The site on this target, an ester cyclase from Flavobacteriaceae, poses a familiar chemical problem: charged, polar and nonpolar side chains lie close together. A binder has to cover oily surface while compensating the polar groups that it strips of water. Here the binder is a nanobody, with three variable loops (CDR1, CDR2 and CDR3) on a conserved framework. All structures and binding effects below are inferred by computation, and none has been measured.

The target sequence is: MKQLQNKEIIKEMYDVILNRKEKDKANKYIDNEYLPKFNDVNKTLFESFPDILFEIEKIYSDNDNIVTFYNWAGTHTSDYRNIAATGKNIKVKGVSVYVLEDGKVINSKAMPDKLMFFQQLGLIPEDLLEKMMKSQ

The starting nanobody is: QVQLQESGGGLVQAGGSLRLSCAASGSISRFYNGGWYRQAPGKEREFVAAILSDGSTIYADSVKGRFTISRDNAKNTVYLQMNSLKPEDTAVYYCAVRGRRPSEPEYWGQGTQVTVSS

The two are predicted to dock like this:
Amino acid sequence: MKQLQNKEIIKEMYDVILNRKEKDKANKYIDNEYLPKFNDVNKTLFESFPDILFEIEKIYSDNDNIVTFYNWAGTHTSDYRNIAATGKNIKVKGVSVYVLEDGKVINSKAMPDKLMFFQQLGLIPEDLLEKMMKSQ
Amino acid sequence: QVQLQESGGGLVQAGGSLRLSCAASGSISRFYNGGWYRQAPGKEREFVAAILSDGSTIYADSVKGRFTISRDNAKNTVYLQMNSLKPEDTAVYYCAVRGRRPSEPEYWGQGTQVTVSS
């Protein structure tokens, strides 16, 4: 029951908060003390990829921990840190872990495939590893 | 299945204006965004503008302030108003739509030529 409820909470958070960006509803899913950190972590990504959408491929539960395997896609239309907007459409895979307490996220960690991200932006050659292995 | 048809391209002098239209053969309200891309000869296709399902708009820096994207859901049409055109805007302009799942644009038009003479 608790694990099923937590999975549905995370699925709904992805839809309402991450995809629809209904920030005024965030305290339904995210603990108020954690919310500023949650927003800060995602701010740059949402600013650089305003059309970003997430999709959960697989979701796992272990007590109060929820693990999502996801995709996201978006268009790089604004600077990302010191990387000028490239205009490229990209699709990135990742894993996130969420810790819930009383049905709300109190901590999270995202582990996106950063190599895939930078390769699709054209900043890392797709054959970089092959070239490095060949030179050694 | 959705088909997109662009129109409104042509030859225009620098400083002039054109309005591109993209008519869809199916409802575009189920798509997350409608957008415009362009490709000049010998160059890669680049993003121009998009309008999201919530009506918010996104522009490439090179066109910001000069181009305006809009949508008419009743007519199933996305528009690109292009003002203060420059020779650098010369390209084939493509309409594209993306659904609500994370993906590249799902459907593309065949393109309409815009040529800006100096």

Residues are numbered sequentially along each chain, not by an antibody scheme. Every mutation is in the binder, and each round is compared with the parent sequence, the best design up to that point. The starting nanobody has no reliably predicted position on the target.

Q: Round 1 makes R98F and P102N in CDR3. How does the design fare?

A: The pair is predicted to impair binding. It trades a positive charge for an aromatic ring and a rigid proline for an amide, but neither design is placed reliably enough for contacts to explain the result. The parent sequence stays.

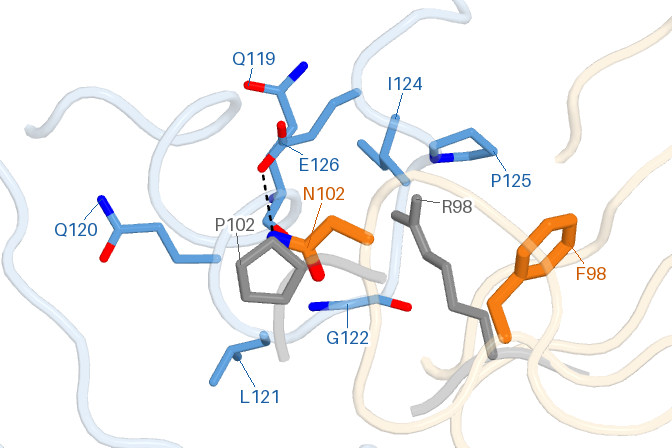
P102N and R98F are shown near target Gln119 to Gly122 and Ile124 to Glu126, with the old binder laid onto the new pose, old side chains gray, new ones orange and target residues blue. Here and below, any dashes link polar atoms that lie close in one sampled model; a bond that most other predictions lack is treated as absent in the text.

Q: What comes of round 2, with L52H in CDR2 and R101M and E104S in CDR3?

A: This variant is inferior by the score and is dropped. CDR2 becomes more polar and CDR3 sheds two opposite charges, yet no dependable interface appears.

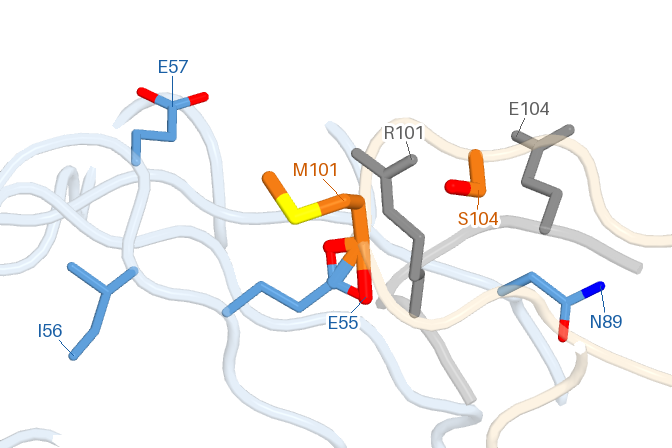
R101M and E104S appear with target Glu55, Ile56, Glu57 and Asn89.

Q: Round 3 combines I58L in CDR2 with G99D and P102Q in CDR3. What follows?

A: Together they are predicted to impair binding, so none is kept. Replacing glycine and proline could alter the shapes open to CDR3, but the complex remains too uncertain to tell.

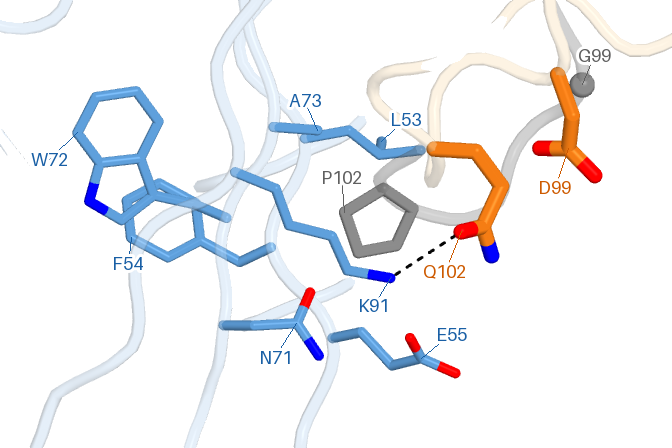
P102Q and G99D are drawn with target Leu53 to Glu55, Asn71 to Ala73 and Lys91.

Q: How do Y32R in CDR1 and G99S and R101W in CDR3 perform in round 4?

A: By the score, the result is inferior and is set aside. In effect, a positive charge and an aromatic ring swap loops, and the nanobody still finds no definite position.

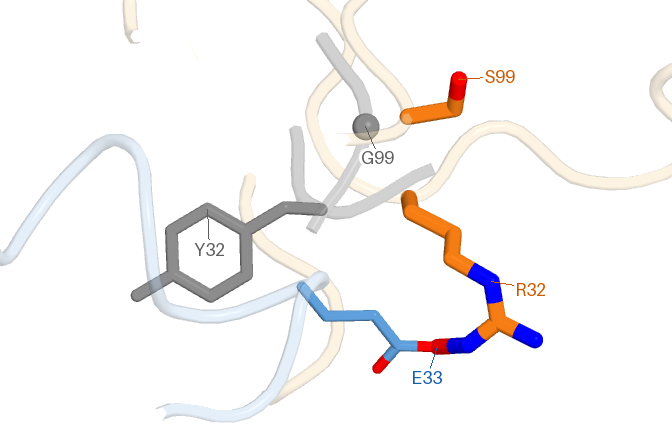
Y32R and G99S are shown with target Glu33, the old binder superimposed on the new pose.

Q: Round 5 brings Y32G and N33H in CDR1, with Y59N in CDR2. What is the effect?

A: The set is predicted to impair binding, and the starting design remains the parent sequence. Two large tyrosine rings are removed, but there are no trustworthy contacts to compare.

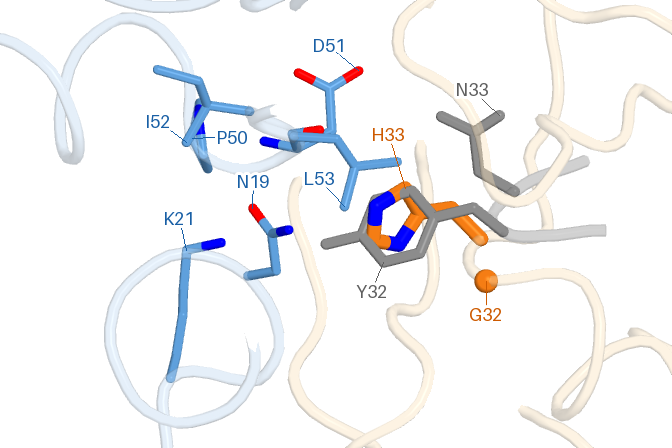
Y32G and N33H appear beside target Asn19, Lys21 and Pro50 to Leu53.

Q: What does G34L, alone in CDR1, do in round 6?

A: It is predicted to improve binding greatly and is carried forward. The nanobody now takes a definite position, although its Leu34 makes no consistent contact with the target. The effect is presumably indirect: leucine restricts the backbone more than glycine and may help arrange the loops in this particular sequence.

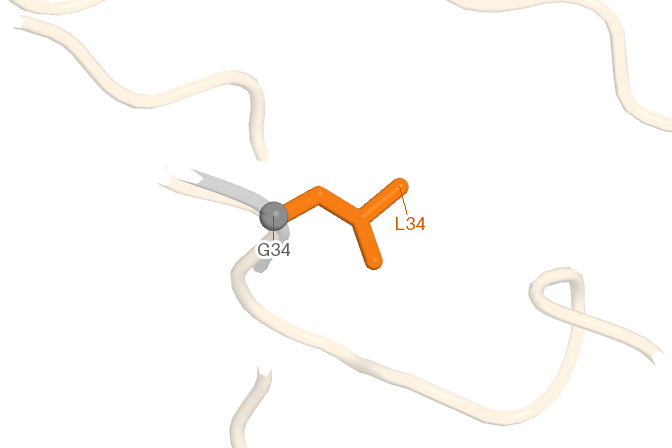
G34L is shown with no target residue near enough to draw.

Q: Round 7 tries R100W in CDR3. How does it compare?

A: It is far inferior by the score and is not kept. The binder's Arg100 only grazes target Asn19, Arg20 and Leu53, yet with tryptophan the whole placement becomes uncertain. A rigid, bulky ring may be hard to accommodate among the binder's present loop residues.

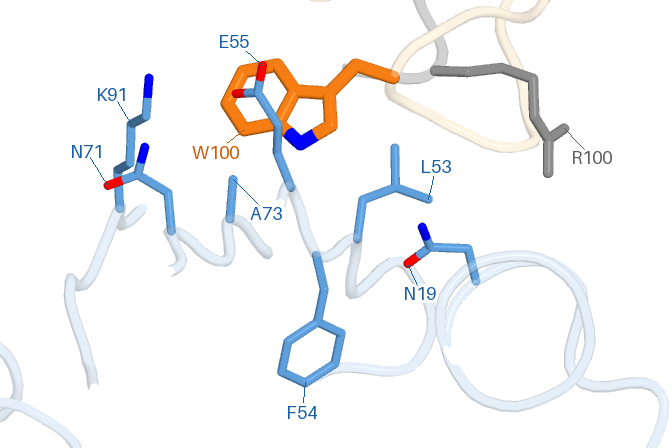
R100W is drawn with target Asn19, Leu53 to Glu55, Asn71, Ala73 and Lys91.

Q: In round 8, R100W comes with Y32H and N33Q in CDR1. What happens?

A: The combination is predicted to improve binding, and all three enter the parent sequence. The binder's His32 rests against target Asp51 and Leu53, as tyrosine does. Its Gln33, one methylene longer than asparagine, keeps the hydrogen bond to target Asp51 and adds packing there. Its Trp100 now lies against target Arg20 and Leu53, whose aliphatic portions suit a broad ring.

There are costs: binder Phe47 leaves target Gly87, binder Ile58 leaves target Thr77, and binder Arg98 loses its hydrogen bond to the target's Asp51 backbone. Since R100W alone fares badly, the CDR1 pair probably helps accommodate the ring, though their separate roles are unresolved.

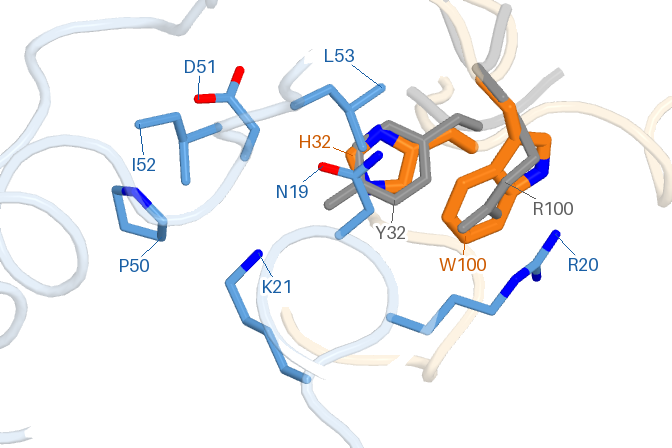
Y32H and R100W are shown with target Asn19 to Lys21 and Pro50 to Leu53.

Q: Round 9 pairs L52R in CDR2 with W100F in CDR3. What is the outcome?

A: The pair is predicted to impair binding severely and is discarded. In the parent sequence, Leu52 meets target Asp51, and Trp100 covers target Arg20 and Leu53; the variant has no dependable placement. Arginine might seem a natural partner for aspartate, but opposite charges also need suitable geometry. Either its length or the smaller ring at position 100 could be responsible.

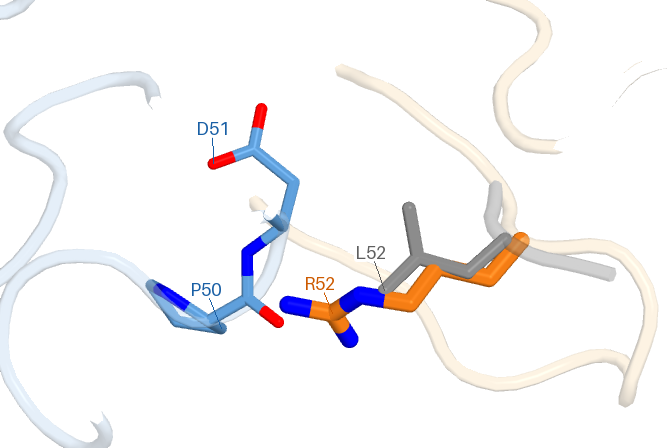
L52R appears near target Pro50 and Asp51, with the variant laid onto the earlier design's pose.

Q: What about R30S in CDR1 and L52I in CDR2, in round 10?

A: This design is superior by the score and becomes the parent sequence. Binder position 30 has no lasting target contact with either side chain. Its Ile52, branched nearer the backbone than leucine, reaches target Pro50 as well as Asp51. Target Thr77 also regains contact with binder Ile58 and accepts a backbone hydrogen bond from binder Lys64. A closer CDR2 fit is plausible, but neither mutation is tested alone.

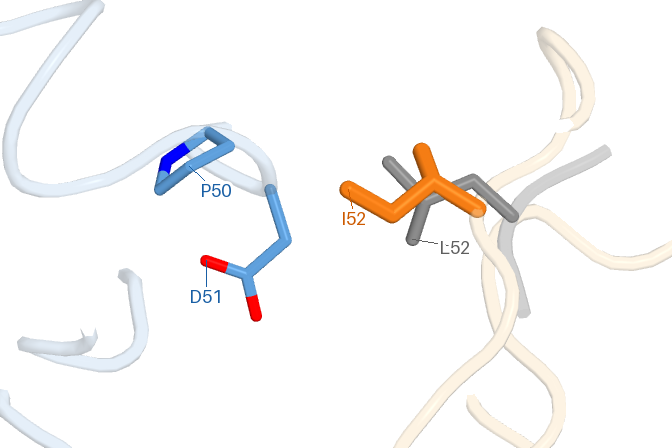
L52I is drawn beside target Pro50 and Asp51.

Q: Round 11 makes the CDR1 reversion L34G. What does it do?

A: Predicted binding is essentially unchanged, and the parent sequence keeps Leu34. Neither residue engages the target steadily, though binder Arg98 recovers its hydrogen bond to the target's Asp51 backbone. The mutations adopted since round 6 seem to have made leucine dispensable.

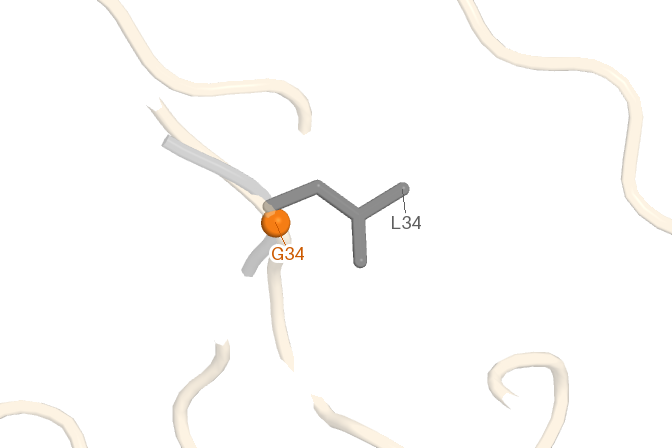
L34G is shown without target residues, as none lies close enough.

Q: How does I58F in CDR2 fare in round 12?

A: It is predicted to impair binding, so isoleucine stays. The binder's Ile58 touches target Pro50, Asp51 and Thr77, whereas phenylalanine misses Asp51. Binder Ile52 also loses target Pro50. The larger, flatter side chain may disturb the fit of CDR2, apparently outweighing the separation of two like charges, binder Asp61 and target Asp79.

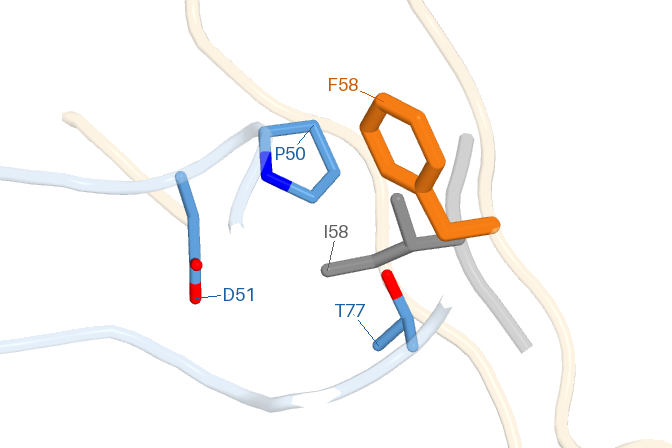
I58F appears with target Pro50, Asp51 and Thr77.

Q: Round 13 alters CDR3 with G99I, R101K and S103L. What results?

A: The variant is far inferior by the score and is rejected. In the parent sequence, Arg101 forms a salt bridge with target Glu55, while Gly99 and Ser103 brush target Leu53 and Ala73, respectively. After the mutations, the nanobody cannot be placed reliably. Lysine keeps the charge but lacks arginine's hydrogen-bonding geometry, and the two bulkier side chains may crowd the loop; these causes cannot be separated.

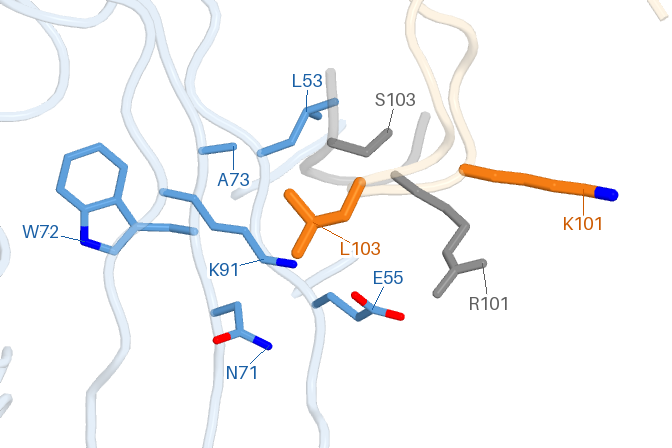
S103L and R101K are drawn with target Leu53, Glu55, Asn71 to Ala73 and Lys91.

Q: What is the effect of I52S in CDR2, in round 14?

A: This single mutation is predicted to impair binding sharply, and isoleucine is retained. The binder's Ile52 sits against target Pro50 and Asp51, but with serine no definite complex emerges. A small hydroxyl side chain probably cannot replace that nonpolar bulk, even beside an aspartate.

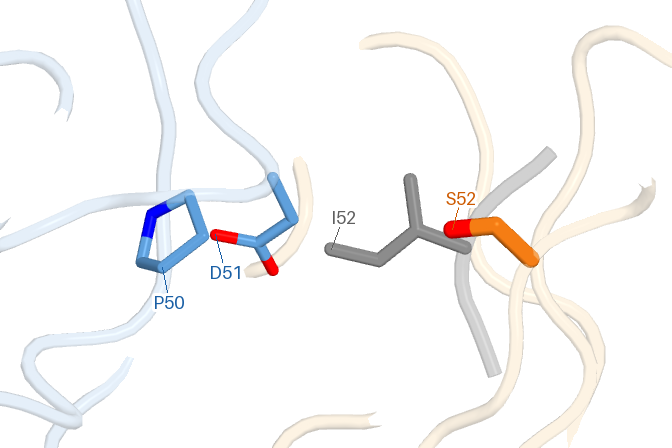
I52S is shown by target Pro50 and Asp51, with the variant superimposed on the earlier design's pose.

Q: Round 15 introduces H32Y and Q33Y in CDR1 and W100Y in CDR3. How do the tyrosines do?

A: By the score they are far inferior, and none is adopted. Binder Tyr32 preserves histidine's hydrogen bond to the target's Asp51 backbone and its contact with Leu53, and also leans on Asp51. Binder Tyr33 touches that aspartate but loses glutamine's hydrogen bond, while binder Tyr100 leaves target Arg20 and only skims Leu53.

Elsewhere, binder Phe47 gains target Gly87 and the like-charge pair separates, but binder Ile52 and Lys64 lose their links to target Pro50 and Thr77. The losses at binder positions 33 and 100 are plausible causes, though neither is isolated.

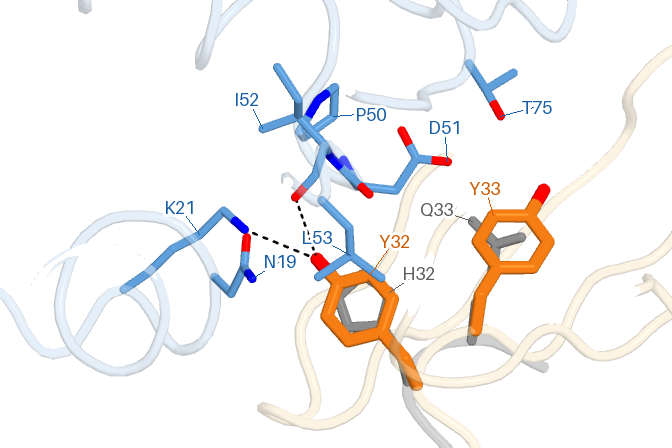
H32Y and Q33Y appear with target Asn19, Lys21, Pro50 to Leu53 and Thr75.

Q: Round 16 joins I58L in CDR2 to P102D in CDR3. What follows?

A: The two are predicted to impair binding greatly, leaving the parent sequence in place. The binder's Pro102 nestles against target Leu53, Phe54, Glu55, Trp72 and Ala73, and its backbone hydrogen-bonds to target Lys91. Aspartate gives this up and puts a negative charge near target Glu55, a likely source of repulsion.

Binder Leu58 also misses target Thr77, binder Ile52 loses target Pro50, and binder Tyr37 loses its hydrogen bond to target Asn89. New contacts from binder Arg98 to target Asp51, Leu53 and Ala73 evidently do not compensate.

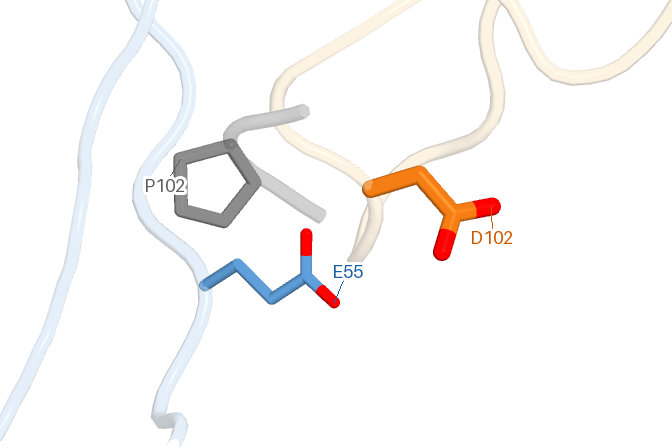
P102D is drawn near target Glu55, with the old binder laid onto the new pose.

Q: What do L34G in CDR1 and E106D in CDR3 do together in round 17?

A: They are predicted to improve binding, and both are kept. Neither position contacts the target consistently, before or after. Elsewhere, binder Arg98 gains a hydrogen bond to target Asn89, while target Glu55 gains packing from binder Arg101 and a hydrogen bond from the binder's Ser103 backbone. Binder Asp61 moves away from target Asp79, although binder Ile52 and Lys64 lose their contacts with target Pro50 and Thr77.

Because L34G alone is neutral in the same parent sequence, the shorter acid at position 106 probably helps by repositioning CDR3, alone or together with the glycine.

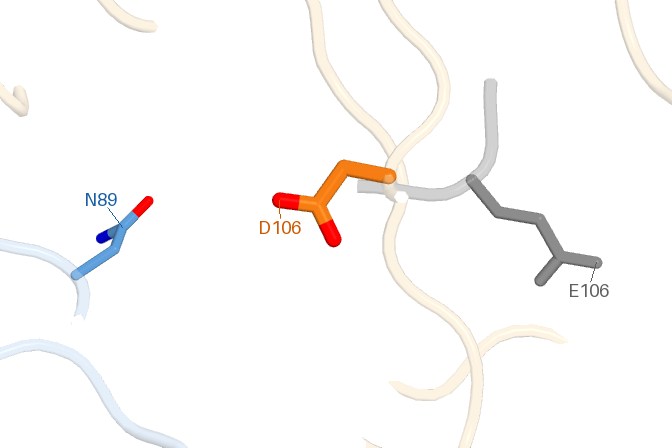
E106D is shown with target Asn89.

Q: Round 18 makes P102Q in CDR3. How does it compare?

A: It is far inferior by the score, so proline remains. Glutamine hydrogen-bonds to the backbones of target Leu53, Asn71 and Ala73 and to the Asn71 side chain, and it lies against target Glu55 and Asn71 to Ala73. However, it forfeits proline's packing against target Leu53 and Phe54 and the backbone bond to target Lys91. Binder Arg98 also loses its bond to target Asn89, and target Glu55 loses packing from binder Arg101 and a hydrogen bond from binder Ser103. Proline's compact ring probably both fits this patch and braces the loop, which added hydrogen bonds do not make up for.

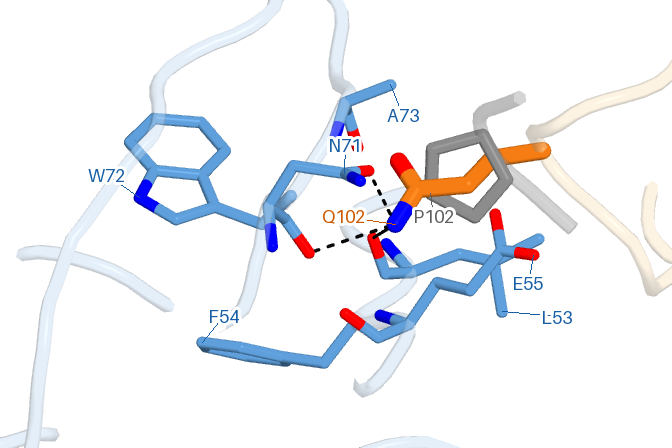
P102Q appears with target Leu53 to Glu55 and Asn71 to Ala73.

The best design overall comes from round 17 and carries R30S, Y32H, N33Q, L52I, R100W and E106D. It is far superior to the start by the score, and its interface is predicted with confidence.

Its sequence is: QVQLQESGGGLVQAGGSLRLSCAASGSISSFHQGGWYRQAPGKEREFVAAIISDGSTIYADSVKGRFTISRDNAKNTVYLQMNSLKPEDTAVYYCAVRGWRPSEPDYWGQGTQVTVSS

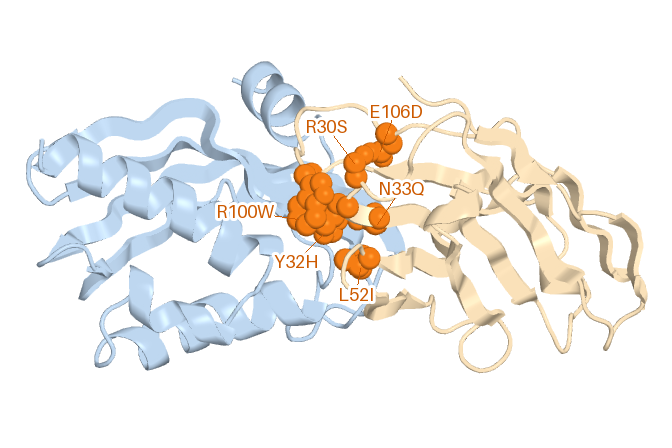
The whole final complex is shown with the target pale blue, the binder pale orange and side chains that differ from the start as orange spheres.

The predictions favor a binder that surrounds target Asp51 with both packing and polar partners. In the final model, binder His32, Ile52 and Ile58 lie against it, Gln33 donates a hydrogen bond, and Arg98 forms a salt bridge while also bonding to target Thr75 and Asn89. Branched nonpolar side chains suit binder positions 52 and 58. From the framework, Tyr37 engages target Asn89, and Phe47 covers target Thr75 and Thr77.

In CDR3, the predictions favor proline at 102 against the target's strands, with Arg101 and Ser103 meeting target Glu55. Tryptophan at 100 covers target Asn19, Arg20 and Leu53, but is favored only alongside binder His32 and Gln33 among the variants tried. The predictions argue against serine at binder position 52, phenylalanine at 58 and glutamine at 102 and, less cleanly, against an acid at 102 or a smaller ring at 100. Positions without steady target contact, such as the binder's 34 and 106, can also matter, and their value may shift as the rest of the sequence changes.